Client: The target is a ketosteroid isomerase-like protein from Actinomycetes: MSDYSPMPTEPENIPAALMERFNSGQADAMMGLYEEGAVFVTNSGVAVSDPADIRRELESFLALRLPMKAHARHLIVSGDIALILLDWELEGTGPNGQHVHLKGSATDIAHRGVDGRWRYRIDNPYGTRFREQY

The starting binder is a nanobody: QWQLVESGGGLVQAGGSLRLSCTASGFISSLFGVGWYRQTAGNEREWVAFILRIGVTLYADSVKGRFTISRDNAKNTVYLQMNSLKPEDTAVYYCAAGENADGWEPDYWGQGTPVTVSS

Co-folded model of the target and the binder:
Amino acid sequence: MSDYSPMPTEPENIPAALMERFNSGQADAMMGLYEEGAVFVTNSGVAVSDPADIRRELESFLALRLPMKAHARHLIVSGDIALILLDWELEGTGPNGQHVHLKGSATDIAHRGVDGRWRYRIDNPYGTRFREQY
Amino acid sequence: QWQLVESGGGLVQAGGSLRLSCTASGFISSLFGVGWYRQTAGNEREWVAFILRIGVTLYADSVKGRFTISRDNAKNTVYLQMNSLKPEDTAVYYCAAGENADGWEPDYWGQGTPVTVSS
Repeated sequence: MSDYSPMPTEPENIPAALMERFNSGQADAMMGLYEEGAVFVTNSGVAVSDPADIRRELESFLALRLPMKAHARHLIVSGDIALILLDWELEGTGPNGQHVHLKGSATDIAHRGVDGRWRYRIDNPYGTRFREQY
Repeated sequence: QWQLVESGGGLVQAGGSLRLSCTASGFISSLFGVGWYRQTAGNEREWVAFILRIGVTLYADSVKGRFTISRDNAKNTVYLQMNSLKPEDTAVYYCAAGENADGWEPDYWGQGTPVTVSS
């Protein structure tokens, strides 16, 4: 029996699902946010798709043992696709006793699957931080 | 096995600056974190700064505001910019890396690069 809600049937409830699963501290709960074939954008700007690589990224966030607060700034839905611009932060006393305040504005894509539930297809917690000179 | 190679140490006057580099044999993006420790004669290694895969930077109180850790994933290199150096910063500086999130203790160490800050 899982300690967290199933993924939502309404896209506006995706941020709550993210926070519930993150704040559980459980990597397995976090992996359920992603549909098959989903990608995660790493801090270096590289998209990874192997579930083991995605888990490693998630575990690095979870290792801070800080609660997430998240707020969807924009949610734009087109059919079975949703663009989510989400402001998130982790704040508190880190494992080494030092105050940590990590925050970002994610640019995420969610997809409604055949089961009617919305999951991430692209999770980019760093948003537009990676800019190329034109 | 991961190899970490430090460079950039040397002799500098108090108030001066140095930049240390640590180049890794593998992709640093696959490590939980990379950081710097320092050691003076007769003492245990002291943590200085750490940069996590997810971009969090952490500093010992003794260096906050003076030292900046940064990372260049394309060059597979972590930097420690040391400004406003003091004689008490004199030490051998070691690059260190943790492979896993558990425990936060380094799994791999470099050979060390000496830094001397003269008064």

Where do they meet?

Consultant: The structures and effects here are all computed, with no experiment behind any verdict. Numbering runs sequentially along each chain, not by an antibody scheme.

The site includes a target helix spanning Arg56 to Leu64, the stretch from Pro95 to Leu102, and a loop bearing Asn43. The binder engages it mainly through CDR2, its second recognition loop, with help from Phe32 in CDR1 and Trp104 in CDR3.

Client: Round 1 mutates the binder's glycine 33 to phenylalanine, at a CDR1 position with no stable target contact. What happens?

Consultant: The predicted effect is positive, and this becomes the running best. Phe33 makes no stable contact either, so its influence is presumably indirect. The binder's Trp47 and Phe50 now rest against target Pro95. The backbone hydrogen bond of binder Ile54 switches from target Asn43 to Tyr126, while Ile54 leaves target Leu64 and binder Arg71 releases Asn43.

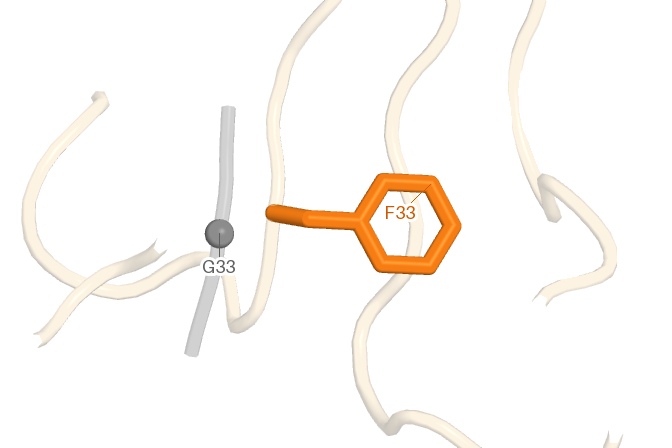
Glycine 33 to phenylalanine, with the old side chain gray and the new one orange; target residues, blue in close-ups, are too distant to appear here. Each close-up shows one of several predicted models, with close polar atoms joined by dashes; some don't hold up in repeat predictions, and the text doesn't count them.

Client: Round 2 changes threonine 57 to glutamate. This CDR2 threonine has no lasting contact with the target.

Consultant: The prediction is essentially unchanged, so the running best stays. The glutamate finds no partner either, which probably explains why its charge is tolerated.

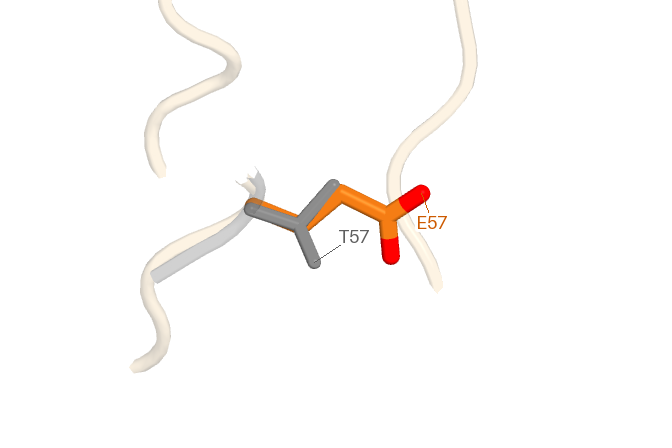
Threonine 57 to glutamate, with no target residue near enough to draw.

Client: In round 3, glycine 55 goes to serine. The glycine, in CDR2, only grazes target Asn43.

Consultant: Here the predicted effect is negative, and glycine stays. Ser55 lies against Asn43 and hydrogen-bonds to it, but binder Ile54 loses its backbone bond to target Tyr126. Glycine allows backbone shapes that other residues resist, so a side chain may distort the loop even while adding a contact.

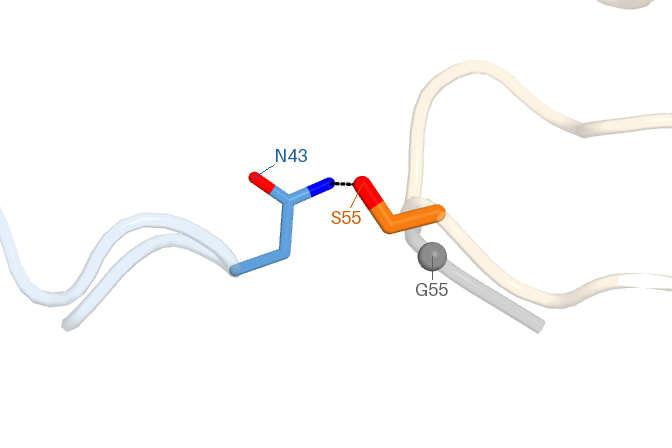
Glycine 55 to serine, beside target Asn43.

Client: What about round 4, isoleucine 54 to valine? Besides its backbone bond to Tyr126, this CDR2 residue nestles against the target's Ser60 and Phe61.

Consultant: The predicted effect is strongly negative, so isoleucine remains. Valine keeps those contacts and even adds a backbone bond to target Asn43. Further along, however, binder Leu58 leaves target Pro95, and binder Tyr59 loses its backbone bond to target Gln98. The shorter side chain may fill the space less well and reseat CDR2.

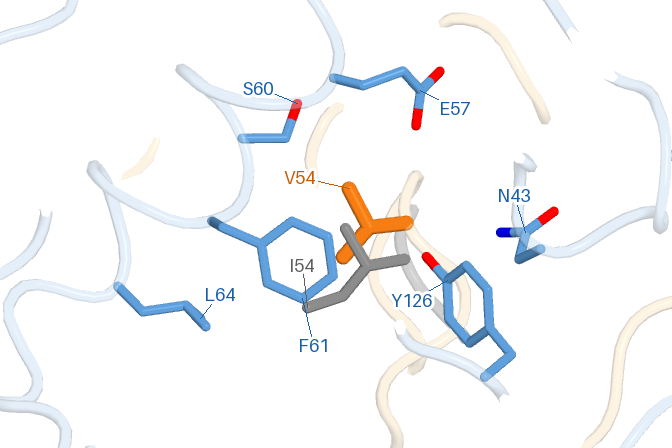
Isoleucine 54 to valine, among target residues including Asn43, Ser60, Phe61 and Tyr126.

Client: Round 5 combines arginine 53 to asparagine, alanine 101 to aspartate and tryptophan 104 to glutamine. What do the old residues touch?

Consultant: Arg53, in CDR2, forms a salt bridge with target Glu57, hydrogen-bonds to target Ser60 and lies along target Arg56 despite their like charges. In CDR3, Ala101 touches target Ala63, and Trp104 covers target Leu64, Gly94 and Pro95.

Together the mutations have a strongly negative predicted effect and are dropped. The binder cannot be placed reliably. Losing both a charge pair and a broad nonpolar surface is a plausible cause, but no single mutation can be blamed.

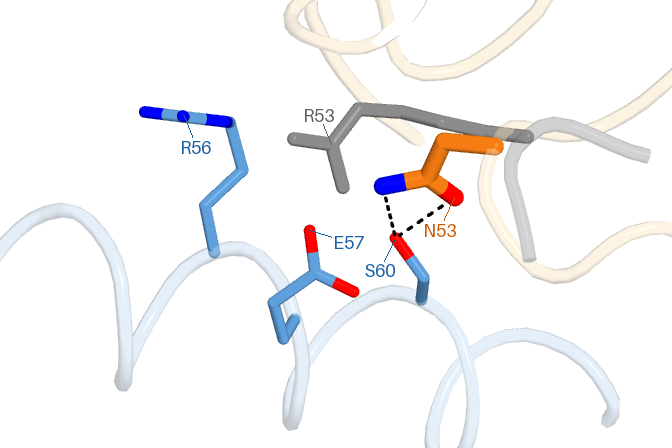
Arginine 53 to asparagine, with target Arg56, Glu57 and Ser60.

Client: Round 6 combines threonine 57 to glutamate, glycine 98 to arginine and tryptophan 104 to phenylalanine. Of these, only the tryptophan consistently touches the target, at Leu64, Gly94 and Pro95.

Consultant: The predicted effect is strongly positive, and all three enter the running best. Phe104 sits against target Ala63 and Pro95, while the binder's Glu57 and its CDR3 Arg98 make no stable contact. Binder Arg71 regains its bond to target Asn43 and binder Ala101 meets target Glu59, though the binder's Trp47 and Phe50 leave Pro95.

A smaller ring may suit this nonpolar patch, or Arg98 may reshape CDR3. The glutamate is neutral alone, but the other two mutations cannot be separated.

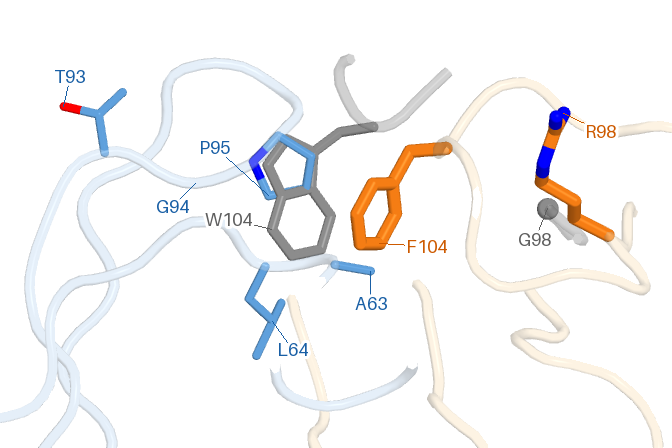
Tryptophan 104 to phenylalanine and glycine 98 to arginine, with target Ala63, Leu64 and Thr93 through Pro95.

Client: Round 7 takes arginine 53 to glutamine, glycine 55 to threonine and alanine 101 to arginine. On the target, the original arginine holds Arg56, Glu57 and Ser60, the glycine brushes Asn43, and the alanine touches Glu59.

Consultant: This set is strongly negative in the prediction and is not kept. The binder shifts. Gln53 still touches target Arg56 and Ser60 but has no salt bridge. Thr55 hydrogen-bonds to target Glu57 and meets target Phe40, Asn43, Phe61 and Tyr126, while Arg101 pairs with Glu59. The binder's Phe32 and Ile54 both come off Ser60. Apparently the new contacts do not make up for the original arrangement.

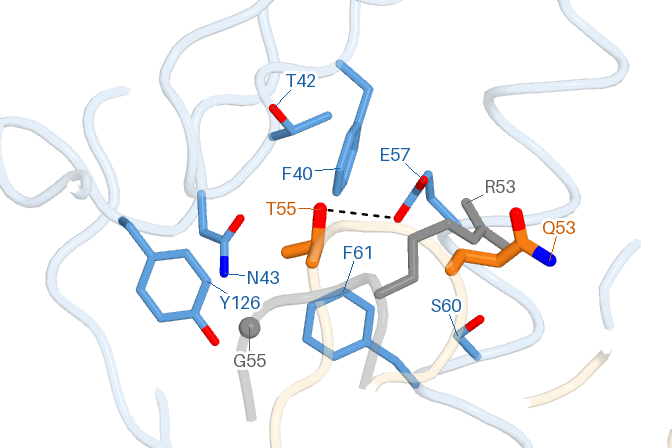
Arginine 53 to glutamine and glycine 55 to threonine, with target residues including Asn43, Glu57, Ser60 and Phe61.

Client: Round 8 changes glycine 55 to leucine, again where the binder just skims target Asn43.

Consultant: A negative effect is predicted, leaving the running best as it is. Leu55 presses against Asn43, and binder Arg71 loses its hydrogen bond there. Since serine and leucine both fall short, the likelier problem is having a side chain at all, whatever its polarity.

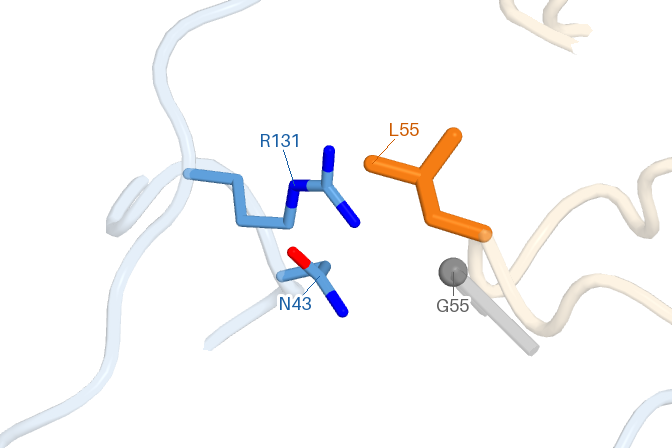
Glycine 55 to leucine, with target Asn43 and Arg131.

Client: Round 9 brings phenylalanine 32 to tyrosine, arginine 53 to alanine and arginine 98 to asparagine. Phe32 rests on target Ser60 and Ala63, Arg53 has its salt bridge and hydrogen bonds to the helix, and Arg98 has no regular partner.

Consultant: The predicted effect is strongly negative, and none is retained. No dependable bound arrangement emerges. Removing Arg53's polar contacts is a reasonable suspect, although the other mutations could contribute.

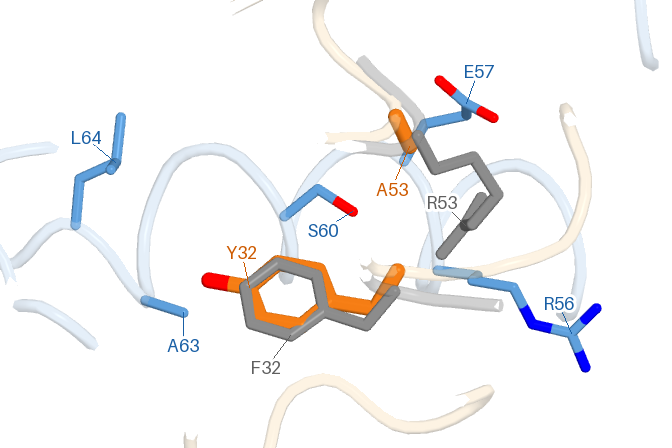
Arginine 53 to alanine and phenylalanine 32 to tyrosine, with target Arg56, Glu57, Ser60, Ala63 and Leu64.

Client: And round 10, phenylalanine 32 to leucine, at that same contact with target Ser60 and Ala63?

Consultant: It comes out about neutral, so the running best keeps Phe32. Leucine holds on to Ser60 and gives up Ala63, suggesting that the aromatic ring is dispensable.

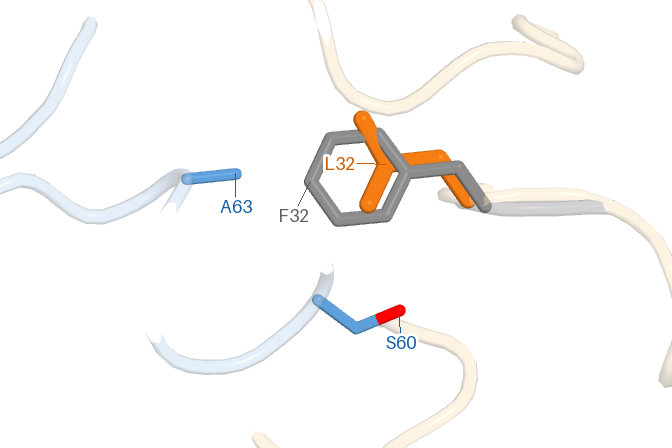
Phenylalanine 32 to leucine, beside target Ser60 and Ala63.

Client: Round 11 joins phenylalanine 32 to leucine with phenylalanine 50 to tryptophan and arginine 53 to glycine. Phe32 and Arg53 sit on the target helix, while Phe50, in CDR2, hardly reaches target Asn96.

Consultant: The combination has a strongly negative predicted effect and is discarded. Leu32 touches target Ser60 and Trp50 meets target Pro95 and Asn96, but Gly53 has no stable contact, and binder Leu58 leaves Pro95. Leu32 is tolerated alone, so suspicion falls on the missing arginine, the bulkier tryptophan, or both.

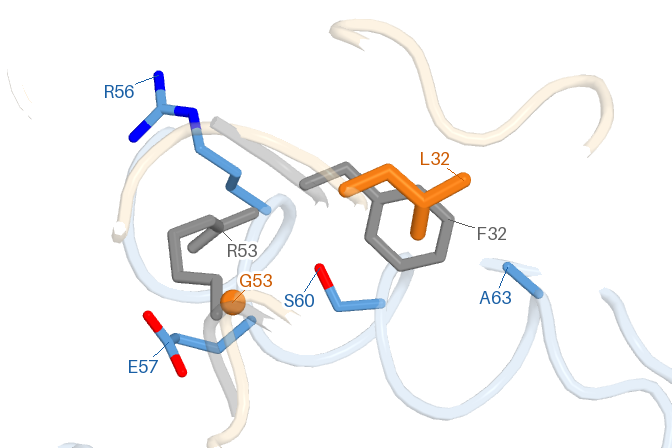
Arginine 53 to glycine and phenylalanine 32 to leucine, with target Arg56, Glu57, Ser60 and Ala63.

Client: Round 12 is isoleucine 54 to tyrosine. The isoleucine still contacts target Ser60 and Phe61, with its backbone bonded to Tyr126.

Consultant: The predicted effect is negative by a wide margin, and isoleucine stays. Tyr54 keeps the packing and hydrogen-bonds to the Ser60 backbone, while its own backbone bonds to target Asn43 in place of Tyr126. The contacts alone do not explain so large a drop; the long, flat side chain may fit poorly.

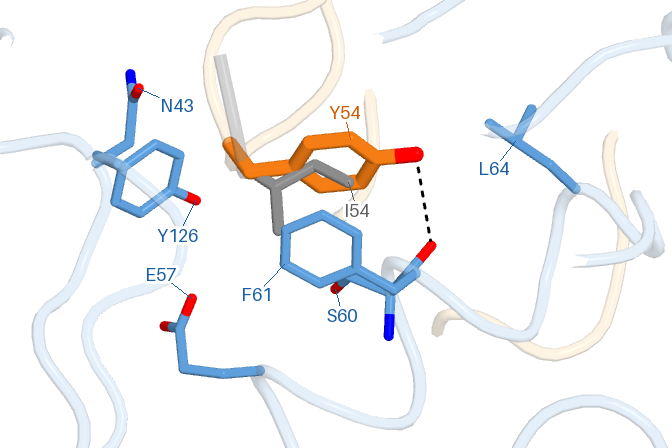
Isoleucine 54 to tyrosine, with target residues including Asn43, Ser60, Phe61 and Tyr126.

Client: Round 13 mutates leucine 52 to lysine. This CDR2 leucine leans on target Leu64.

Consultant: Strongly negative is the prediction, so leucine is retained. The variant has no reliable placement on the target. Lysine probably brings a charge into a nonpolar contact, where shedding its surrounding water is costly.

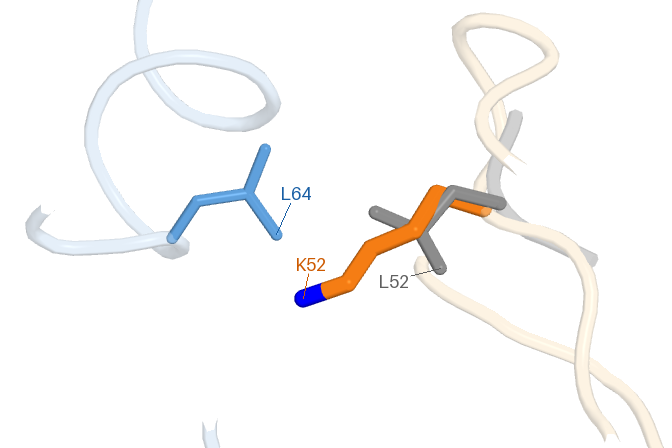
Leucine 52 to lysine, overlaid on the earlier design's pose beside target Leu64.

Client: Round 14 returns the binder's glutamate 57 to threonine. The glutamate has no persistent target contact.

Consultant: There is no appreciable predicted change, and glutamate stays in the running best. Threonine makes no stable contact either. This supports attributing the round 6 gain to Arg98, Phe104 or both.

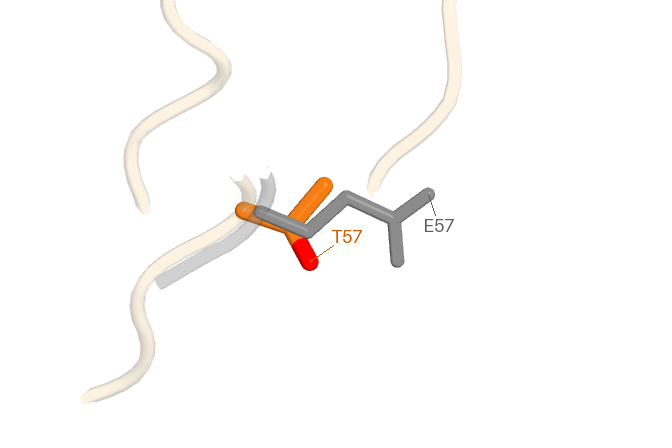
Glutamate 57 to threonine, with no target residue close enough to show.

Client: Round 15 changes isoleucine 54 to aspartate, at the contact with target Ser60, Phe61 and Tyr126.

Consultant: The predicted effect is large and negative, so the mutation is dropped. No trustworthy complex emerges. A short, charged side chain likely suits the surface of Phe61 poorly. Taken with valine and tyrosine, this suggests the position needs both nonpolar character and a particular shape.

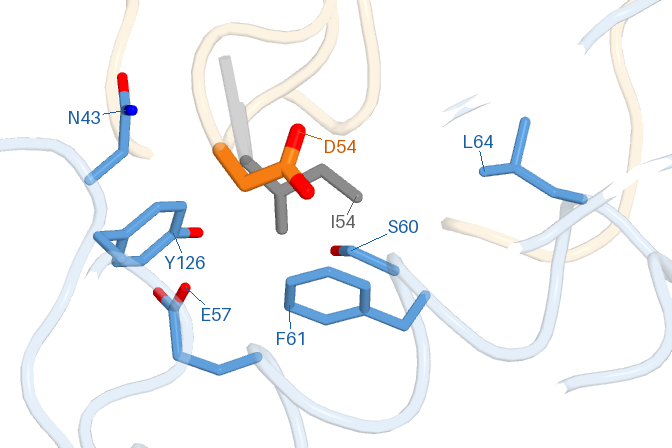
Isoleucine 54 to aspartate, overlaid on the earlier design's pose near target residues including Ser60, Phe61 and Tyr126.

Client: Round 16 takes leucine 58 to phenylalanine. The leucine, in CDR2, lies against target Pro95 and Val100.

Consultant: The predicted effect is roughly neutral, and the running best stands. Phe58 keeps both contacts and adds target Gln98, so there seems to be room for a ring. Binder Ile54 loses its backbone bond to target Tyr126, which suggests that bond is not decisive by itself.

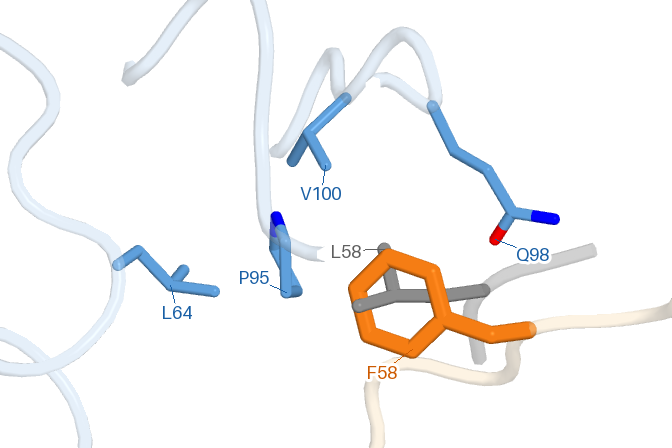
Leucine 58 to phenylalanine, with target Leu64, Pro95, Gln98 and Val100.

Client: Which design is best overall?

Consultant: The one from round 6: QWQLVESGGGLVQAGGSLRLSCTASGFISSLFFVGWYRQTAGNEREWVAFILRIGVELYADSVKGRFTISRDNAKNTVYLQMNSLKPEDTAVYYCAARENADGFEPDYWGQGTPVTVSS

It carries glycine 33 to phenylalanine, threonine 57 to glutamate, glycine 98 to arginine and tryptophan 104 to phenylalanine. It is predicted to be far better than the start, with a confidently modelled interface.

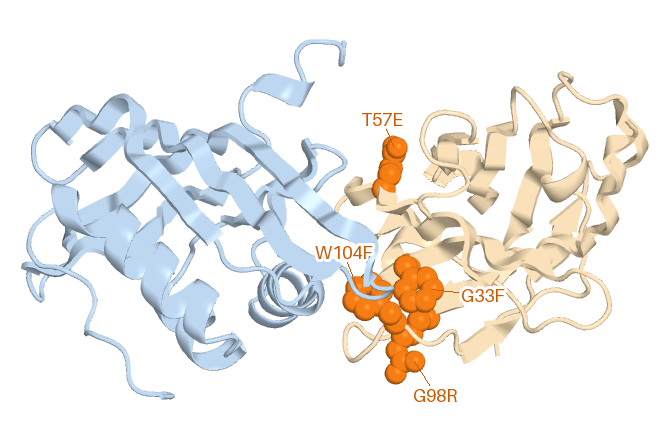
The final complex, with the target pale blue, the binder pale orange and side chains that differ from the start as orange spheres.

Client: So what does this target want from a binder?

Consultant: The predictions favor a closely fitted CDR2 against the target helix: nonpolar Leu52 on target Leu64, Ile54 on target Ser60 and Phe61, and glycine at 55. They also favor Arg53 pairing with target Glu57, although it is only ever replaced alongside other mutations.

Around that core, they favor Phe33, which seems to act indirectly, and Arg98 together with Phe104, whose ring meets target Ala63 and Pro95. Binder positions 32 and 58 accept leucine or phenylalanine, and 57 accepts threonine or glutamate.

They argue against lysine at 52, losing Arg53, smaller, bulkier or charged residues at 54, and side chains at 55, even when such a mutation adds a hydrogen bond.